The target is a phosphoglycerate mutase family protein from Bacillaceae.

Target sequence: MKKLVLIRHCQAEGRHRDSPLTYHGINQAHRLAEFLEEKDYQIDKVFSSPYMRSLETIRPYSLKTGVKIVVDSRLSERILSSEPVEDWLDAIETSFEDLDYALPGGESSNDALNRVLELIEEIKQDEDDCETVAFVTHGNLLSILLRHFDHSYGFKQWRLLRKPDVFIIEYDQENCQLQHIW

Starting minibinder sequence: QTEAERELEELERDIDNIEEVFNDDEHDELIELFRKLPDKPVEVRVRKARALLAILLGEDTPGGEAAEILRQ

Predicted starting complex, target first:
């Protein structure tokens, strides 16, 4: 694997697993498909969060190109807590400062990062012929992964994400380079 | 782009990122209500976006004045 395209899903009607994209979100998904074709990344395989909004984000591109979508639960959004959180914005900010910070029933940033890094390692071992892979995922998880590759990404950059948003990681031997391309 | 359009874009970005971290059906309903207003004048949309964001930040309640603005 030489290139990893990271995609945050388009605008959705809600946060439930089965919530569809809005009408605006569907239009965004079509523009995303055009963008990915114009860039000609030659995406060999797509991995997607199991959530409907993630699948619908990449579906126009998959229908146009025939690229296979593989569903993987490790691309699901980071779980902040199993209970309501009174100062949730502070909890998100703390999660970028202390990567092991976790609330009851929730994941730390490192917990969420480790499940995605496991997927990346499996792809490198099992997908010898895939040069370019795309991930379709969620805002908090994406920001955690971006920070892993470029430590200048943190709380402020998480707040600046768009729907959709697109980044690319290019591997060059032992080095990698992150670019915001959307 | 006008100043109101820039403000709306910034407010909508905050709403989008903040909503992902809630697990609360009442907030989800208010977010959905806001997203059903695509054809209103930009100034109306800014006012409603500010009201929604105040609720999401805990500065007002889902049953308070900000929610009444959203439901107008």

Every structure and every effect on binding described here is a computed prediction, not a measurement.

## Mutant 1: E20K and E32M

Modelled with the target, the binder carrying E20K and E32M seems to bind more weakly than the starting design, which remains the incumbent, or best design so far. E20, in the binder's helix 1, forms salt bridges with target R8 and K163, while E32 in helix 2 only grazes target E13. The mutant cannot be placed reliably on the target. A lysine facing two positive side chains is the likelier problem, though the substitutions are not separated here.

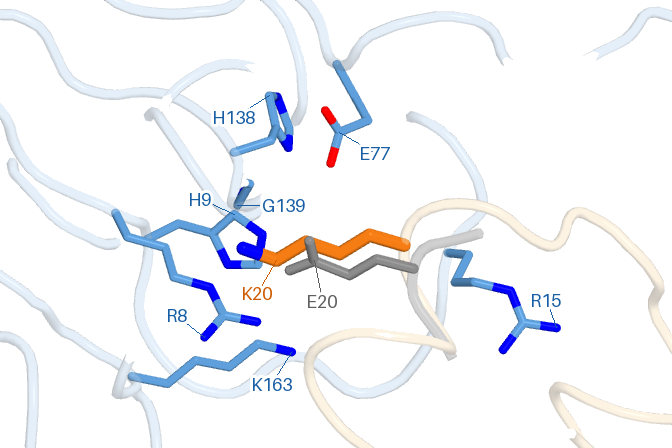
E20K is shown near target R8, E77 and K163, with the old side chain gray, the new one orange and target residues blue. Each close-up shows one of several predicted models, with close polar atoms joined by dashes; the text goes by what most predictions agree on, which may be fewer bonds.

## Mutant 2: F22M and L57V

On this prediction, F22M with L57V would make binding much stronger, and both enter the incumbent. In the loop after helix 1, methionine keeps phenylalanine's packing against target W88 and its backbone hydrogen bond to target R15. In helix 3, valine rests against target L89, which leucine hardly reached, and binder I18 now meets L89 too. The hydrophobic surfaces appear to fit more closely, but the credit belongs to the pair.

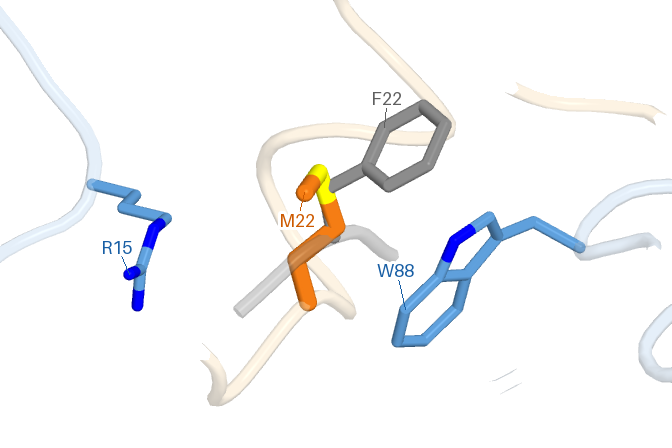
F22M is shown beside target R15 and W88.

## Mutant 3: R13E, D14E and E19D

All told, the mutant with R13E, D14E and E19D is predicted to bind far more weakly and is dropped. Along the incumbent's helix 1, R13 lies against target R159 and L160, D14 pairs with target R159, and E19 leans on target R15. With one charge reversed and two acidic side chains changed in length, no dependable complex emerges, and the cause cannot be singled out.

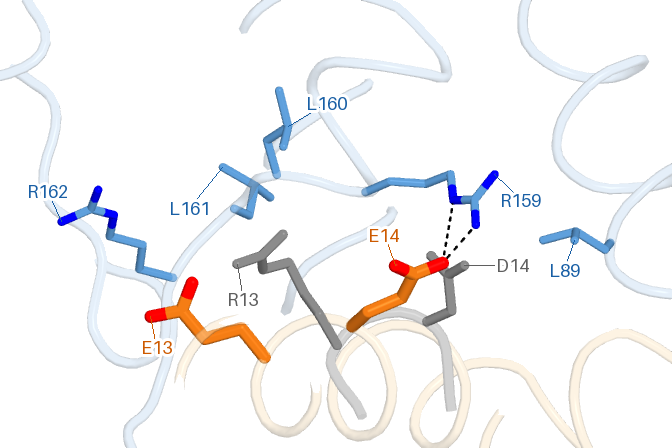
R13E and D14E are shown with target R159, L160 and R162.

## Mutant 4: I18N

I18N is expected to weaken binding greatly, so isoleucine stays. From helix 1, I18 nestles against target W88 and L89. Asparagine is similar in size but polar, and this mutant has no well-defined position on the target. An amide probably pays too much to shed its water against such a nonpolar surface.

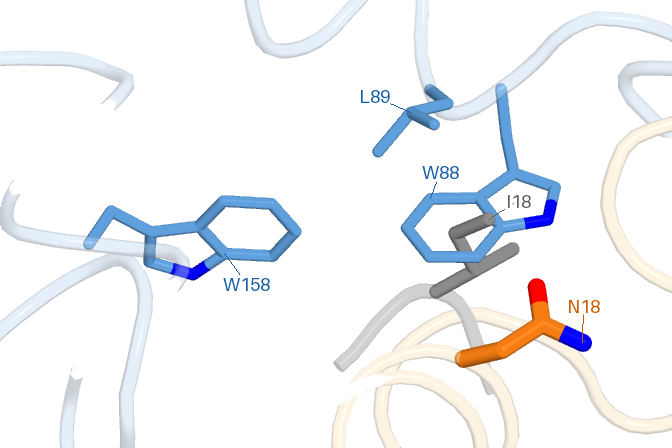
I18N is shown with target W88, L89 and W158.

## Mutant 5: L56V

The L56V mutant, modelled in the complex, looks like a weaker binder and is set aside. L56 in helix 3 meets target W88 through both side-chain packing and a hydrogen bond between backbones. Valine keeps the bond but loses the packing, presumably because it is one carbon shorter. Binder D24 also loses a backbone hydrogen bond to target R15.

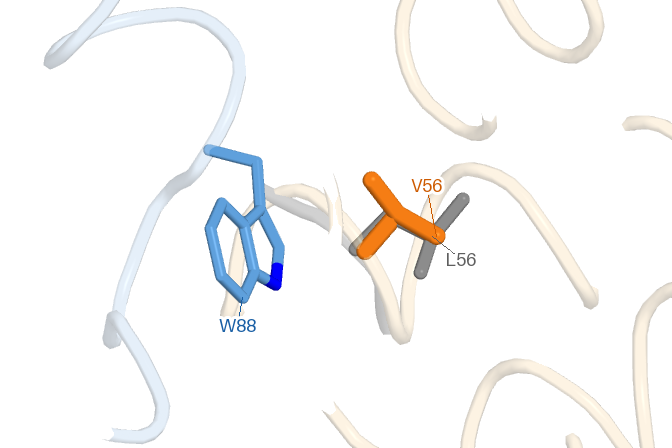
L56V is shown next to target W88.

## Mutant 6: R35M

By this prediction, R35M would make binding weaker, and the incumbent stands. R35 in helix 2 only brushes target A12 and E13, whereas methionine settles against target Q11 and E13. Elsewhere, target K163 trades its salt bridge with binder E20 for bridges with binder D16 and D19, and binder V21 leaves target E77 and L80. Those losses may outweigh the local gain.

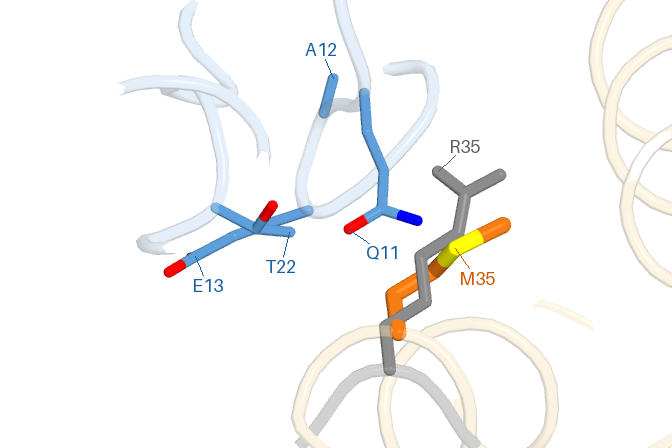
R35M is shown near target Q11, A12 and E13, with the old binder overlaid on the new pose.

## Mutant 7: A67G

Overall, the A67G mutant is computed to bind more strongly and becomes the incumbent. Position 67 lies in helix 4, where neither alanine nor glycine touches the target consistently. Binder V57 gains a contact with target D87, while binder N23 loses one with target S82. These contacts offer no clear explanation for the improvement.

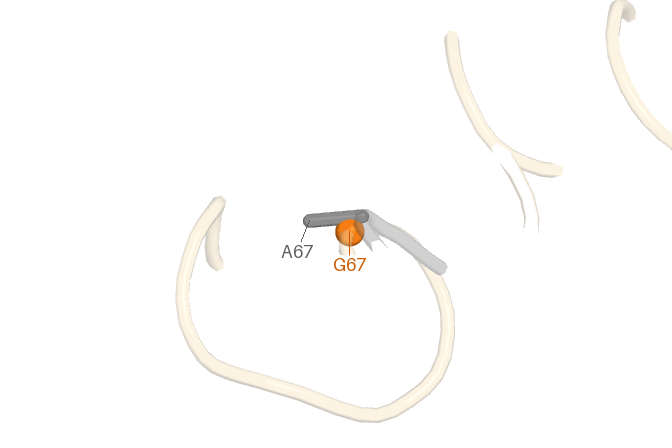
A67G is shown with no target residue near enough to draw.

## Mutant 8: E32A and V57L

E32A with V57L is expected to weaken binding sharply, and the pair is not kept. Position 32 has no lasting target contact before or after. V57 sits against target D87 and L89, but leucine only skims L89, and binder I18 loses its own contact with that residue. This points toward position 57 without excluding a role for E32A.

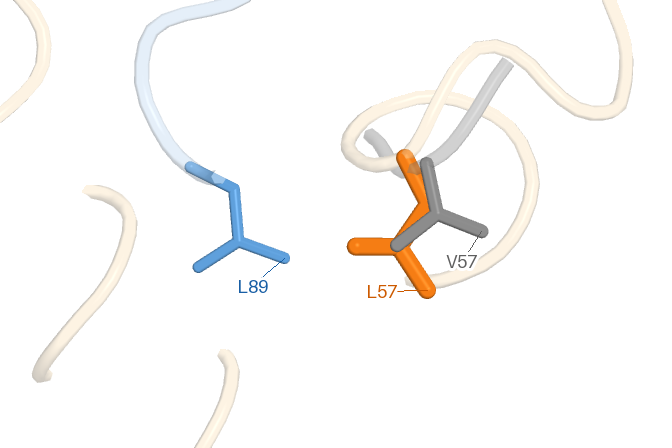
V57L is shown beside target L89, with the old binder overlaid on the new pose.

## Mutant 9: R13L, D24Q and L53I

With R13L, D24Q and L53I, the modelled binder appears much weaker, leaving the incumbent unchanged. L13 keeps arginine's contact with target L160 but exchanges target R159 for R162. In the loop, Q24 makes a backbone hydrogen bond to target R15, which aspartate only grazed, and position 53 in helix 3 stays out of steady contact. Binder I18 again parts from target L89, which may matter, but no single substitution can be blamed.

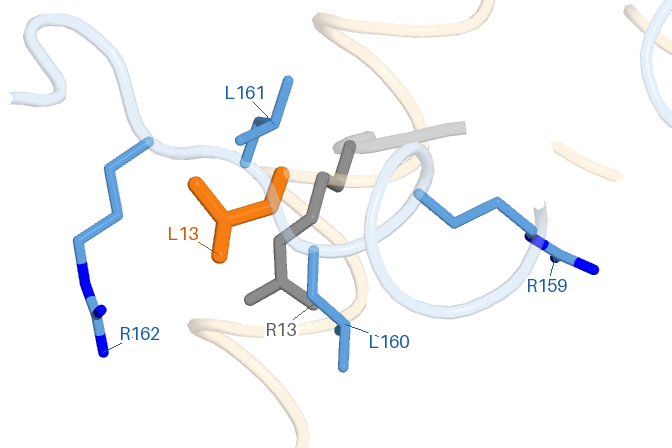
R13L is shown along target R159, L160, L161 and R162.

## Mutant 10: M22D and V57R

On this prediction, M22D with V57R would make binding far weaker, so neither is adopted. The incumbent sets M22 against target W88 and V57 against target D87 and L89, while the mutant finds no convincing placement. Charging two side chains that cover hydrophobic surface is probably costly, even with target D87 as a potential partner for arginine.

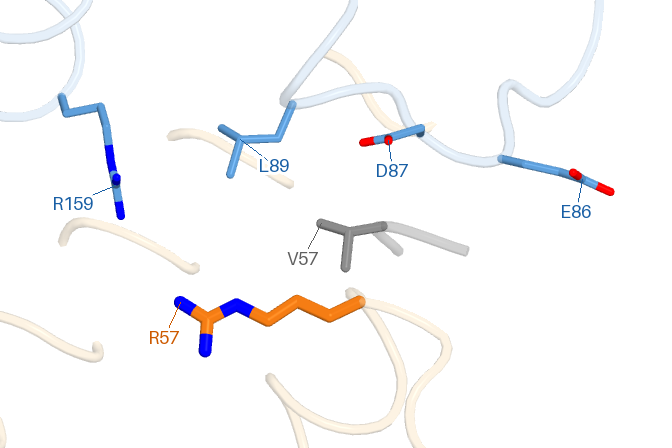
V57R is shown with target E86, D87, L89 and R159.

## Mutant 11: I18V, D24K and V57R

Taken together, I18V, D24K and V57R give much weaker predicted binding and are discarded. The bound arrangement is too uncertain to read new contacts from. Valine trims the side chain that meets target W88 and L89, lysine brings positive charge near target R15, and arginine puts a bulky charged group by target L89. Any of these could contribute.

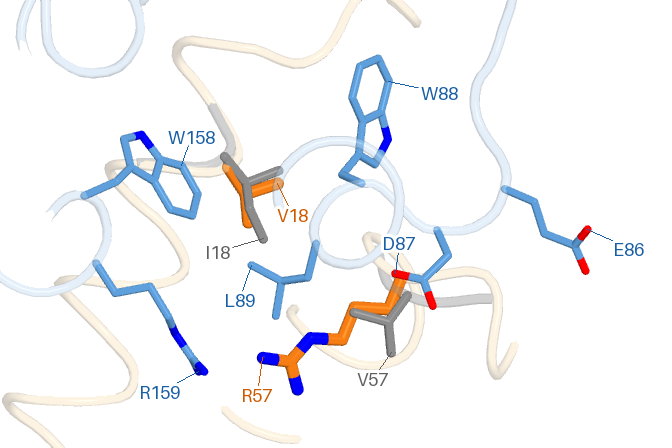
V57R and I18V are shown near target D87, W88 and L89, with the mutant overlaid on the earlier design's pose.

## Mutant 12: V57L

V57L alone is expected to weaken binding greatly, and the incumbent keeps valine. Leucine still touches target L89 but loses target D87. Binder E19 also leaves target R15, and binder V21 leaves target E77 and L80. The smaller valine seems to suit this pose, which suggests that it contributes to the gain in mutant 2.

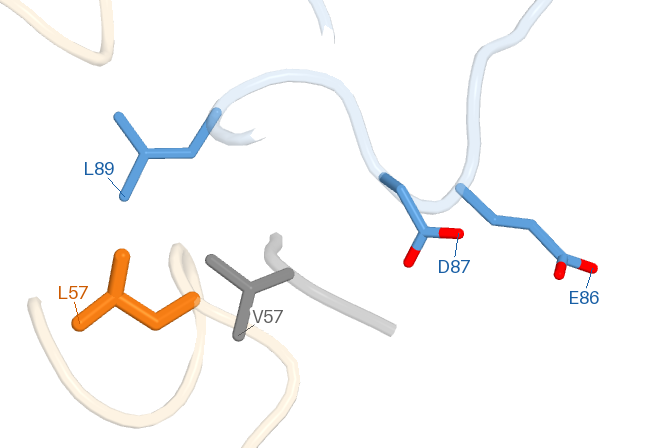
V57L is shown with target E86, D87 and L89.

## Mutant 13: D14E

The D14E mutant, modelled with the target, seems a far weaker binder and is not carried forward. Glutamate preserves aspartate's salt bridge with target R159. However, binder R13 comes off R159 and approaches the like-charged target R162, while binder E19 and V21 lose contacts with target R15 and E77, respectively. In this background, one extra methylene may unsettle contacts along helix 1.

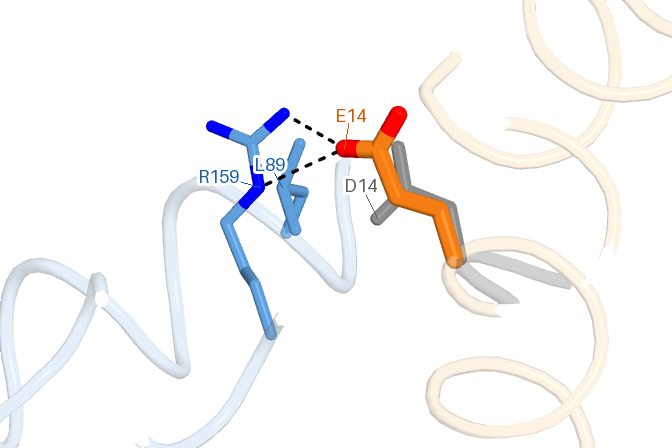
D14E is shown with target L89 and R159.

## Mutant 14: M22Q

According to the prediction, M22Q would make binding much weaker, so methionine remains. M22 lies against target W88 and hydrogen-bonds through its backbone to target R15, whereas glutamine scarcely reaches either. Binder I18 also loses target L89. Since methionine and glutamine are similar in length, nonpolar character is probably what matters here.

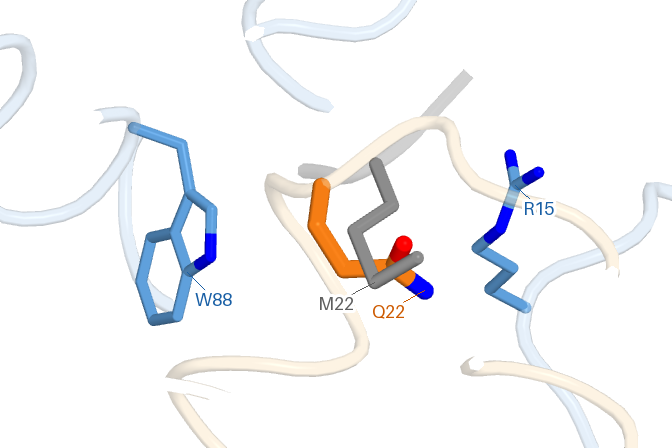
M22Q is shown beside target R15 and W88.

## Mutant 15: I18D

All told, the I18D mutant is predicted to bind far more weakly and is dropped. A carboxylate replaces the hydrocarbon resting on target W88 and L89, and no reliable complex results. Together with I18N, this suggests that the patch tolerates polar groups poorly at position 18, whether charged or neutral.

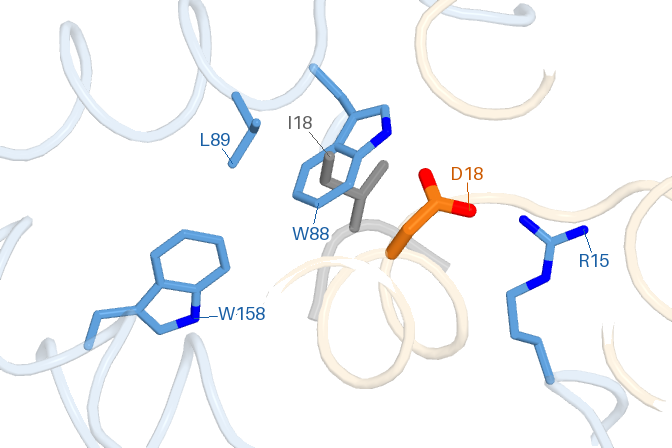
I18D is shown with target R15, W88, L89 and W158.

## Mutant 16: E20K

E20K alone is expected to weaken binding severely, and glutamate is retained. E20 bridges to target R8 and K163 and hydrogen-bonds to target H9 and the backbone of target G139. With lysine, the binder's position becomes uncertain. Although the acidic target E77 is close by, the site as a whole appears to prefer a negative charge.

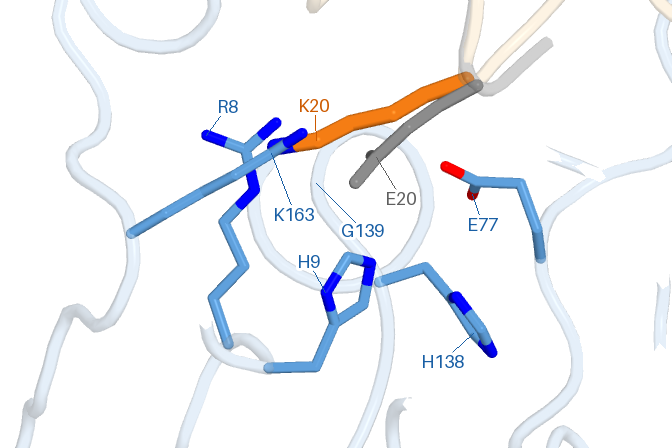
E20K is shown among target R8, H9, E77, G139 and K163, with the mutant overlaid on the earlier design's pose.

## Mutant 17: M22E, D25E and T61L

The mutant combining M22E, D25E and T61L, all in loops, is modelled as a much weaker binder and is set aside. In the incumbent, M22 covers target W88, D25 forms a salt bridge with target R15, and T61 has no regular target partner. The mutant cannot be placed with confidence. A charge at position 22 is a plausible cause given M22Q, but the other substitutions may share responsibility.

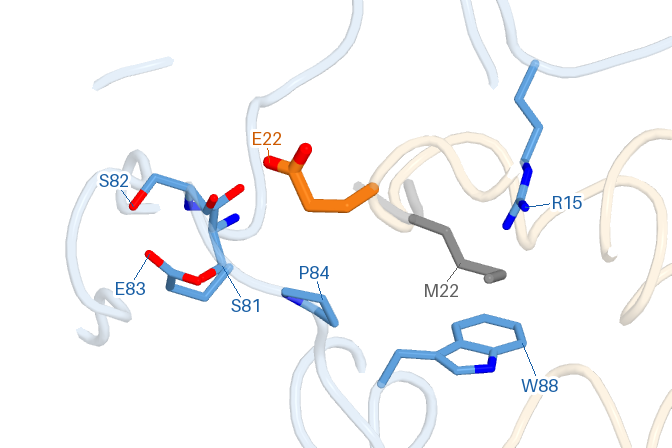
M22E is shown with target R15, E83, P84 and W88.

## Mutant 18: D14E, D24S and V57L

On this prediction, D14E, D24S and V57L together would make binding stronger, and all three enter the incumbent. The binder shifts on the target. L57 lies against target F155 and R159, whereas valine met target D87 and L89. E14 keeps the salt bridge with target R159 and adds packing against it and target L160. S24 gives up aspartate's faint contacts with target R15, P84 and W88.

D14E and V57L are each strongly unfavorable alone, so the longer side chains probably depend on the new pose. D24S is never tried by itself and cannot be given the credit.

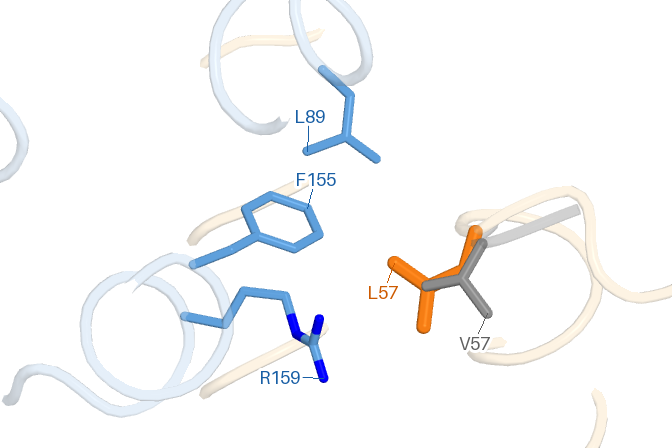
V57L is shown with target L89, F155 and R159, with the old binder overlaid on the new pose.

## What the target wants

Mutant 18 is the best design overall, predicted to bind far more strongly than the start. It carries D14E, F22M, D24S and A67G, with position 57 back to its original leucine.

Final sequence: QTEAERELEELEREIDNIEEVMNSDEHDELIELFRKLPDKPVEVRVRKARALLAILLGEDTPGGEAGEILRQ

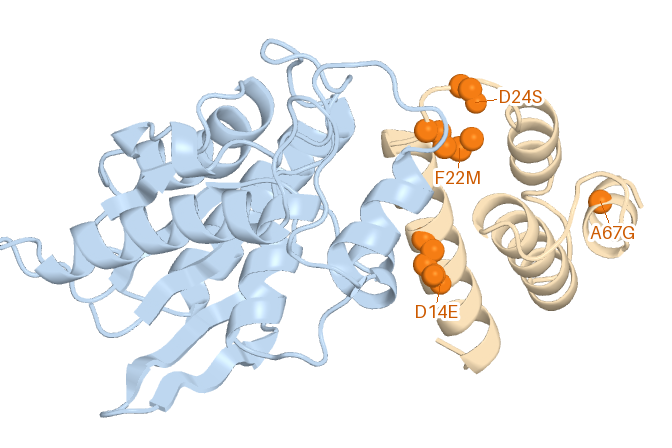
The whole final complex is shown with the target pale blue, the binder pale orange and the side chains that differ from the start as orange spheres.

The predictions favor an interface carried mainly by the binder's helix 1, with acidic side chains facing the target's basic ones. Binder E20 pairs with target R8 and K163, and binder E14 with target R159. Between them, the amide of N17 hydrogen-bonds to target R8 and the backbone of target R159 and L161, while binder E10 and R13 lie against target L160.

They also favor nonpolar side chains at binder positions 18, 21, 22 and 57. In the final pose, I18 meets target L89 and R159, V21 meets target I92 and W158, and L57 meets target F155 and R159. Binder N23 now covers target W88, so the support for methionine at 22 and leucine at 56 comes from the earlier pose.

The changes to avoid, on these predictions, are a positive charge at binder position 20 and polar or charged side chains at 18 and 22. Preferred length at 14 and 57 depends on context: aspartate and valine suit the earlier pose, while glutamate and leucine are favored only in the shifted combination that includes S24.